Biochemist: What surface of the target, a Streptomyces cupin domain-containing protein, does this nanobody cover?

The target is: MTTDIARLVQAQRFEPVGHHDVGPVHLFGGERYDGAVTVALSHYLPGGRADMSPVPAETLYLVLTGTLTLTDADGRTETLNTLDGARLTSGTPRSVENRTNLPASMLVIRPNPAAPNPAAPSAGTPDVRP

The starting binder is: QVQLQESGGGLVQTGGSLRLSCKASGRTSNIQLMAWSRQAPGKQREFVASIPFGDGKTYYSGSVKGRFTVSRDNAKETVYLQMNDLKPEDSAVYYCAAFGDALSGDPNDKLEYWGRGTQVTVSS

Backbone model:
Amino acid sequence: MTTDIARLVQAQRFEPVGHHDVGPVHLFGGERYDGAVTVALSHYLPGGRADMSPVPAETLYLVLTGTLTLTDADGRTETLNTLDGARLTSGTPRSVENRTNLPASMLVIRPNPAAPNPAAPSAGTPDVRP
Amino acid sequence: QVQLQESGGGLVQTGGSLRLSCKASGRTSNIQLMAWSRQAPGKQREFVASIPFGDGKTYYSGSVKGRFTVSRDNAKETVYLQMNDLKPEDSAVYYCAAFGDALSGDPNDKLEYWGRGTQVTVSS
Repeated sequence: MTTDIARLVQAQRFEPVGHHDVGPVHLFGGERYDGAVTVALSHYLPGGRADMSPVPAETLYLVLTGTLTLTDADGRTETLNTLDGARLTSGTPRSVENRTNLPASMLVIRPNPAAPNPAAPSAGTPDVRP
Repeated sequence: QVQLQESGGGLVQTGGSLRLSCKASGRTSNIQLMAWSRQAPGKQREFVASIPFGDGKTYYSGSVKGRFTVSRDNAKETVYLQMNDLKPEDSAVYYCAAFGDALSGDPNDKLEYWGRGTQVTVSS
């Protein structure tokens, strides 16, 4: 076990479907990453957006700079300012938009489905199978 | 690469029912979630329902909640949309979608796959 440092200047960009004027990079994720959680950093230009789609797993959003608007499938909105966050359960539909004239950035944090699943701690209940 | 094939669309009268199917084939092991969306002429595509492959809840848009049910057959990698009490405003092309995690870094391994769609037309 070692300390793994993510350097933004070396982070790999990726191109998610349904995203417009959004520049995401992997901080902790991508090929051969086996940690328990993934962290992506998404940069939203003014007017940048992610189209309505369900999140594939439990997802945490944390806005680092600027302001982003989340919209659910029924058109209800929440405005996330700098250092605000949101938790979406698996399958929750949402869209994200930068409705401002300033750039915004946001962390996207999810469980890593490729990570090993350690046995859950338990108080006296057997829980491990080979 | 995942291929999605929808079936079960057609013409039905108001108040009627249809059942749509979506079969996933190809590299399906990374799929975490499947969903249905629809697009009527001149309108934006809208979310209809989602079903996670793991433990989790199904979700429905407000316009279909209580009338539509999404379900999954794990053995066949098939997702269904049961549509009851259909209304003319439900008329649209219905698309199946599958969502995975971007684990590979391969630029050809998409996070999101869509089917060709199946037409549902609800007449008065």

Structural biologist: A proline-rich patch of strands and loops around the target's P54, P56 and G91 to P93, extending to P113. Numbering runs sequentially along each chain. Every structure and effect here is computed, judged at the modelled interface rather than measured.

Biochemist: The binder's L33, in CDR1, rests on the target's P54, P56 and G91. In which direction does L33Y push predicted binding?

Structural biologist: Sharply downward. No reliable pose emerges, perhaps because the ring is too bulky there.

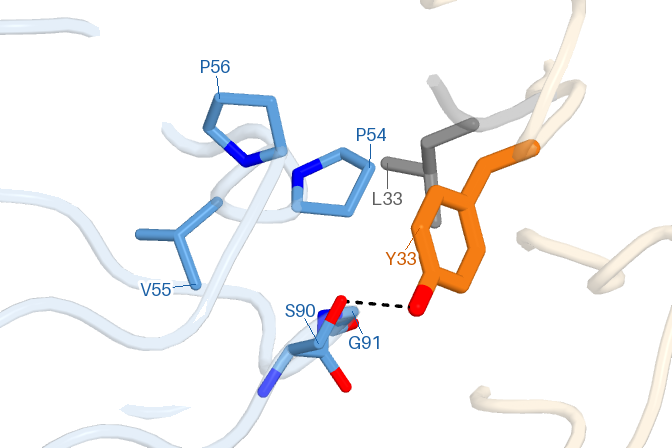
L33Y near the target's P54, P56 and G91, with the old side chain gray, the new one orange and target residues blue. Each close-up shows one of several predicted models, with close polar atoms joined by dashes; the text counts only contacts that most of the models share.

Biochemist: The binder's L103, in CDR3, lies against the target's N112 and P113. Up, down or flat for L103W?

Structural biologist: Predicted flat. The tryptophan meets the target's H26 and G30 instead, apparently an even trade. We keep leucine.

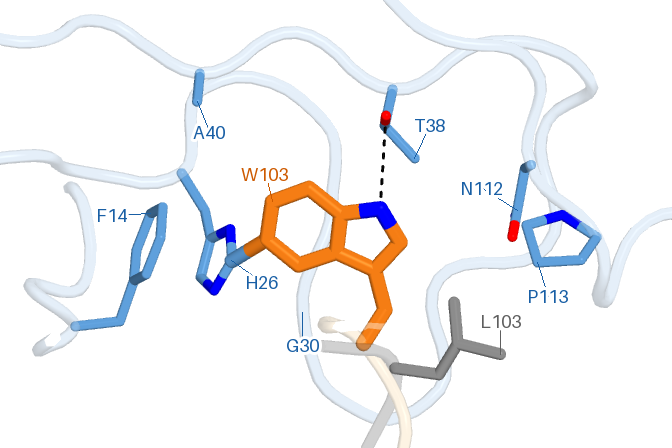
L103W with the target's H26, G30, N112 and P113.

Biochemist: The binder's P52, in CDR2, grazes the target's S90, while its G100, S104 and L111 make no lasting contact. How would P52I+G100S+S104R+L111F change the interaction?

Structural biologist: It would weaken it, the prediction says. The isoleucine reaches the target's G91 and the arginine its A114, but the binder shifts and its S50 and Y59 lose their hydrogen bonds, a plausible cost.

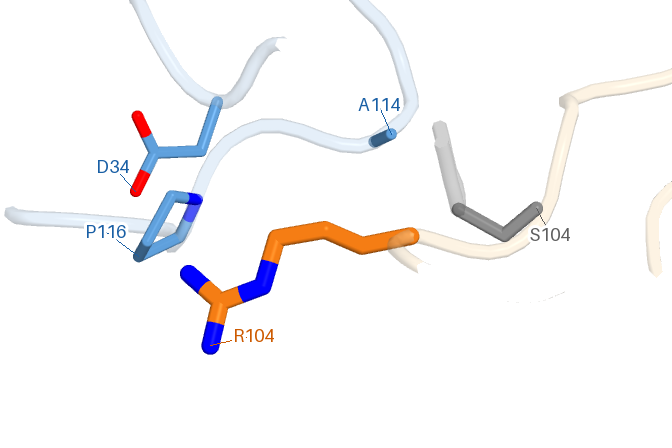
S104R near the target's D34, A114 and P116, with the old binder overlaid on the new pose.

Biochemist: The binder's Y59, in CDR2, hydrogen-bonds to the target's T89 and T92 and covers G91 to P93. Does binding survive L33N+Y59W+L103I+L111E intact?

Structural biologist: No, it is predicted to weaken. In a shifted pose, the glutamate pairs with the target's R110, but the asparagine leaves both prolines and the tryptophan lacks tyrosine's hydrogen bonds. Those losses may outweigh the salt bridge.

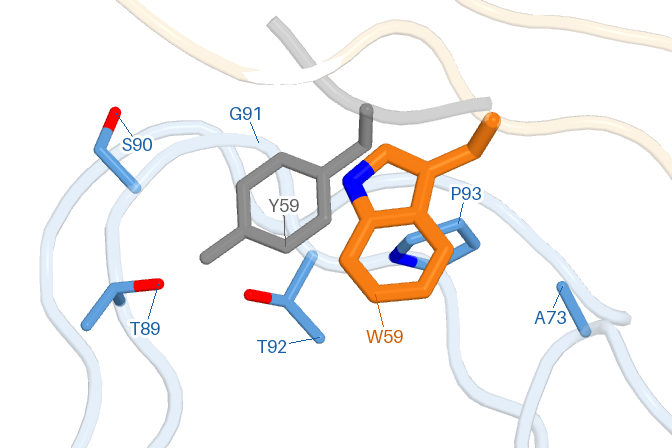
Y59W with the target's T89, G91, T92 and P93.

Biochemist: The binder's Q32, in CDR1, leans on the target's P56. Which way does Q32F push binding?

Structural biologist: Steeply downward in the prediction, with no trustworthy pose. Aromatic rings often stack well on proline, but this one may not fit.

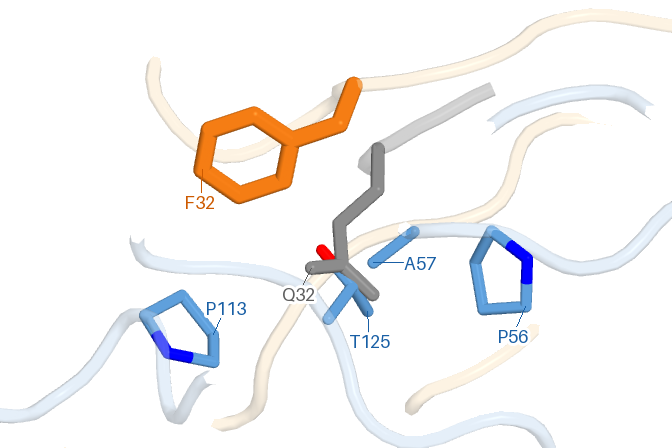
Q32F near the target's P56, A57 and P113.

Biochemist: And the Q32Y mutant at that same contact: up, down or flat?

Structural biologist: Predicted far down, again without a dependable pose. Adding a hydroxyl doesn't help, which suggests the ring is the problem.

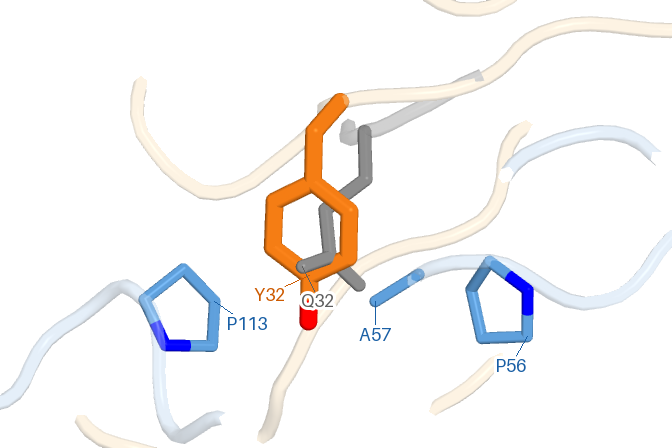
Q32Y near the target's P56, A57 and P113.

Biochemist: The binder's G105 brushes the target's E31. What would G105Y do alongside changes at three contacts we've discussed, as L33A+P52E+L103M+G105Y?

Structural biologist: It would weaken modelled binding. The pose is different: the methionine lies on the target's P111 and P113, while the alanine holds only P54. Lost packing may matter, but no single change can be blamed.

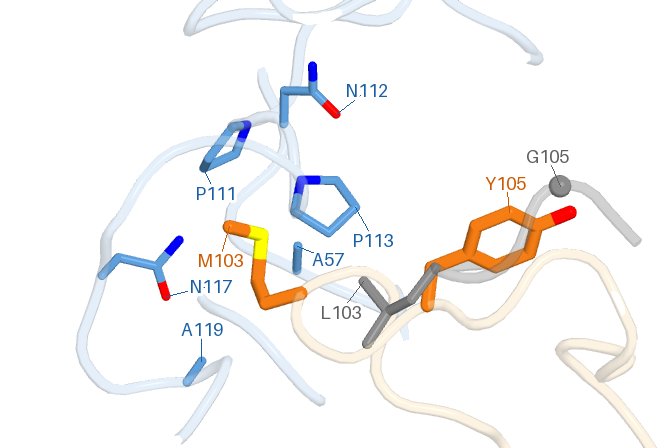
L103M+G105Y near the target's P111, N112 and P113, with the old binder overlaid on the new pose.

Biochemist: The binder's D101, in CDR3, only skims the target's P113. Does binding survive D101S?

Structural biologist: Yes, intact in the prediction. Serine skims it too, so removing the charge alone seems to gain nothing. We keep the starting design.

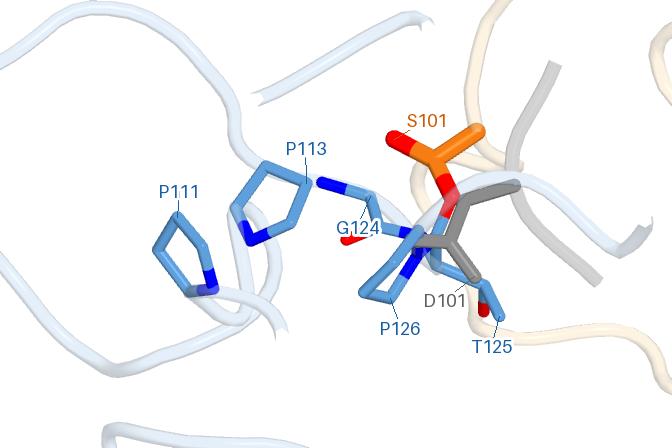
D101S near the target's P111 and P113.

Biochemist: Back to the binder's L33, on the target's P54, P56 and G91. Where does L33M push binding?

Structural biologist: Far downward, by prediction, with no credible pose. Methionine is hydrophobic too, so its longer, unbranched shape may be at fault.

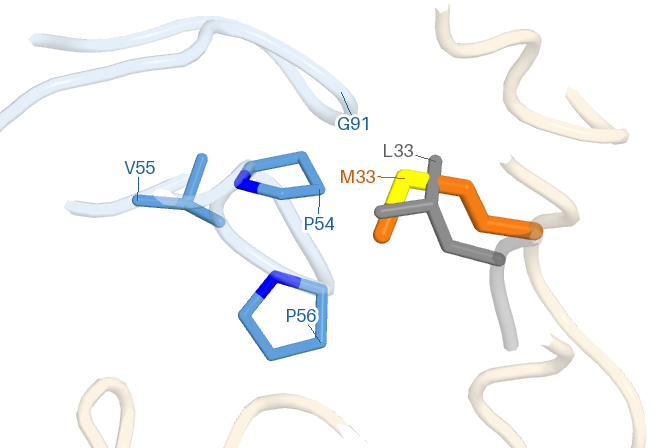
L33M with the target's P54, P56 and G91.

Biochemist: In CDR3, F99 sits on the target's S53 and P54, D101 skims its P113, and the binder's K110 and L111 have no steady partner. Up, down or flat for F99L+D101L+K110Y+L111F?

Structural biologist: Predicted up, and this mutant becomes the working design. With the pose shifted, L99 covers the target's P54 and P56, L101 presses on its P113, and the tyrosine meets its P56, A57 and R110. The phenylalanine finds no partner, while CDR3 gains hydrogen bonds to the target's E31 and H26. Nonpolar side chains probably suit these prolines better than charges do, though no change is isolated.

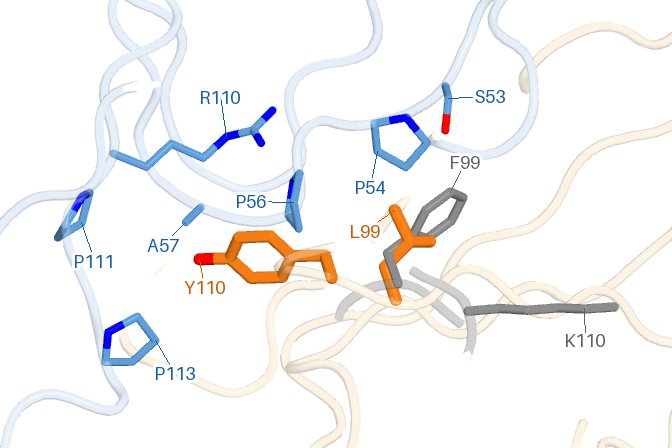
F99L+K110Y with the target's P54, P56, A57 and R110.

Biochemist: The binder's L33 now touches just the target's P54 and P56. How would L33V change the interaction?

Structural biologist: It is predicted to strengthen it, so valine joins the working design. It contacts both prolines plus the target's G91. The binder shifts, giving up hydrogen bonds to the target's G30 and E31, while L101 gains the target's P56 and A57. A compact, branched side chain may let the surfaces seat more closely.

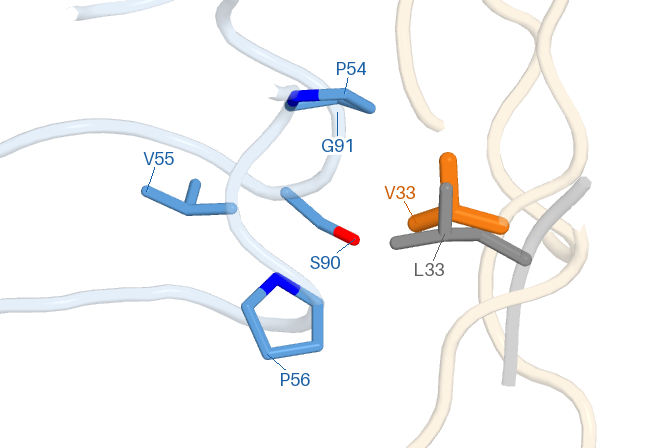
L33V with the target's P54, P56 and G91.

Biochemist: The binder's P52 now rests against the target's S90. Does binding survive P52K intact?

Structural biologist: No, modelled binding weakens. Lysine hydrogen-bonds to that serine's backbone, but the binder moves: V33 leaves the target's P56 and G91, and framework F47 leaves its P54. One new bond seems poor payment for that packing.

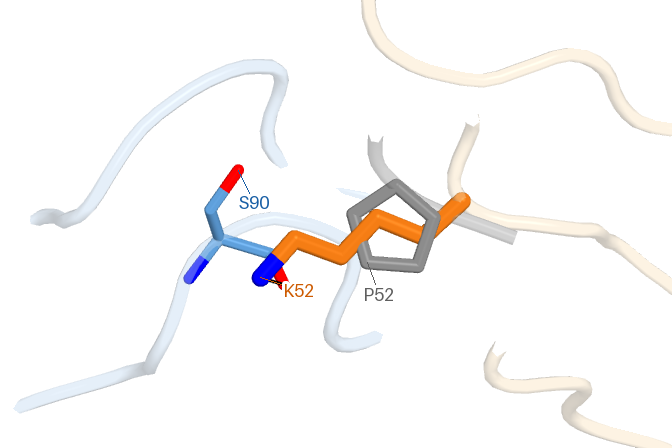
P52K beside the target's S90.

Biochemist: The binder's L101 spans the target's P56, A57, R110, P111 and P113. Its D109 touches the target's F14 and forms a salt bridge with R110, and its Y110 lies on that arginine and P56. Which way does P52K+L101P+D109E+Y110K push binding?

Structural biologist: Sharply downward in the prediction. The pose shifts, P101 only grazes the target's P56 and P113, and the binder's E109 and K110 hold nothing steadily. Losing that CDR3 cluster probably adds to the cost of P52K.

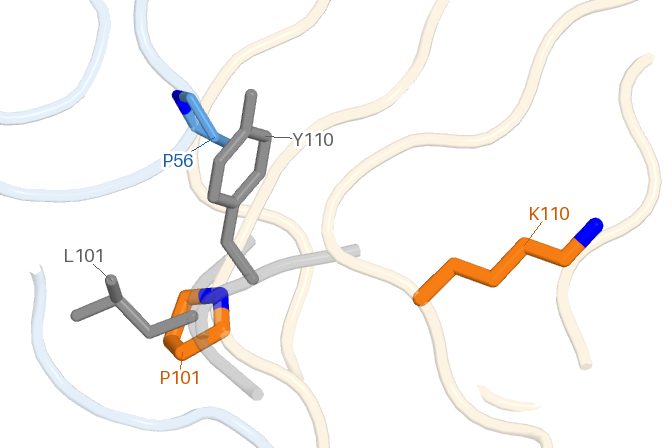
L101P+Y110K near the target's P56, with the old binder overlaid on the new pose.

Biochemist: The binder's Y59 still bonds to the target's T89 and T92. Up, down or flat for Y59H?

Structural biologist: Predicted flat. Histidine loses both bonds yet still covers the target's G91 to P93, so ring packing may matter more than the hydroxyl. Tyrosine stays.

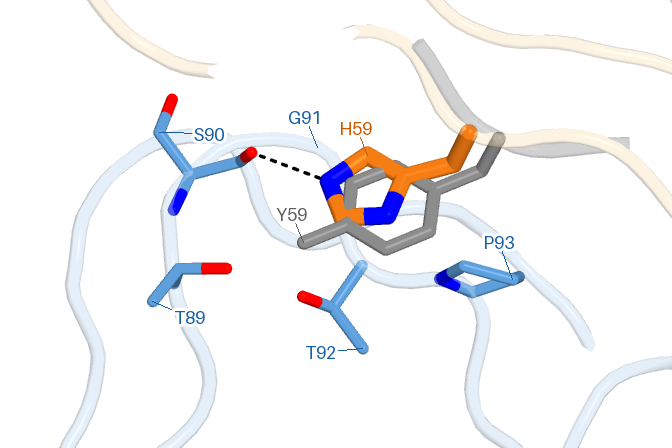
Y59H with the target's T89, G91, T92 and P93.

Biochemist: The binder's S50, in CDR2, touches the target's P54 and hydrogen-bonds to its G91 backbone, while the binder's D106 brushes the target's E31. How would S50Q+L101F+D106A+D109E, which also alters that CDR3 cluster, affect the interaction?

Structural biologist: It is expected to weaken it greatly, and no convincing pose appears. Three contacting side chains grow, so crowding is possible, but there are no contacts to confirm it.

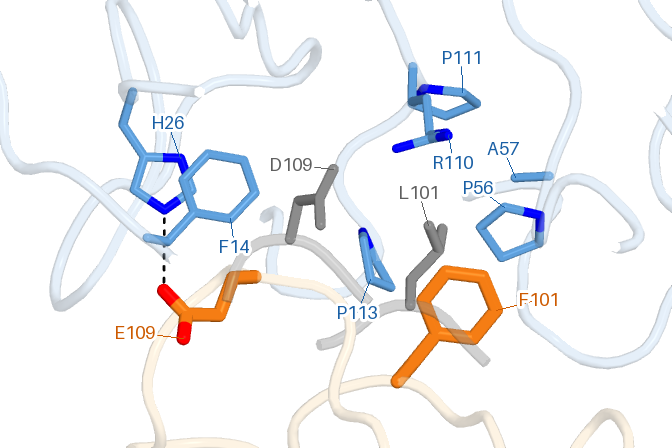
L101F+D109E near the target's F14, P56, R110 and P113.

Biochemist: The binder's A35, in CDR1, lightly touches the target's P54. Does binding survive A35G+S50D+Y59I+D106G intact?

Structural biologist: No, predicted binding falls steeply, without a settled pose. A charge beside the target's P54 or the loss of the binder's ring at 59 could each be responsible.

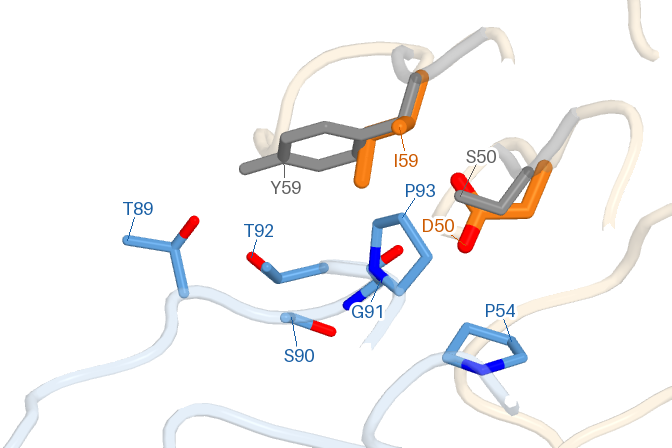
Y59I+S50D near the target's P54 and G91 to P93, with the mutant overlaid on the earlier pose.

Biochemist: Which design comes out best overall?

Structural biologist: The one carrying L33V+F99L+D101L+K110Y+L111F, predicted to bind far better than the start, with a confidently modelled interface.

Its sequence is: QVQLQESGGGLVQTGGSLRLSCKASGRTSNIQVMAWSRQAPGKQREFVASIPFGDGKTYYSGSVKGRFTVSRDNAKETVYLQMNDLKPEDSAVYYCAALGLALSGDPNDYFEYWGRGTQVTVSS

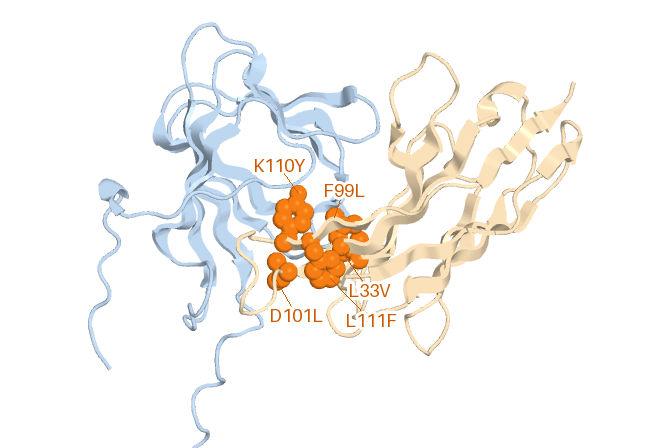
The final complex, with the target pale blue, the binder pale orange and side chains that differ from the start as orange spheres.

Biochemist: So what does this target want from a binder?

Structural biologist: The predictions favor close nonpolar packing on its prolines. The binder's V33 and L99 cover the target's P54 and P56, its F47 lies on P54 and P93, and its L101 and Y110 extend the cover toward the target's P113 and R110. They also favor keeping the binder's small S50 bonded to the target's G91, a ring at binder position 59, and the binder's D109 paired with the target's R110, although the evidence for S50 and D109 comes only from combined changes.

They disfavor aromatics at binder position 32, tyrosine or methionine at 33, lysine at 52, and new polar contacts that come at the expense of packing on the prolines.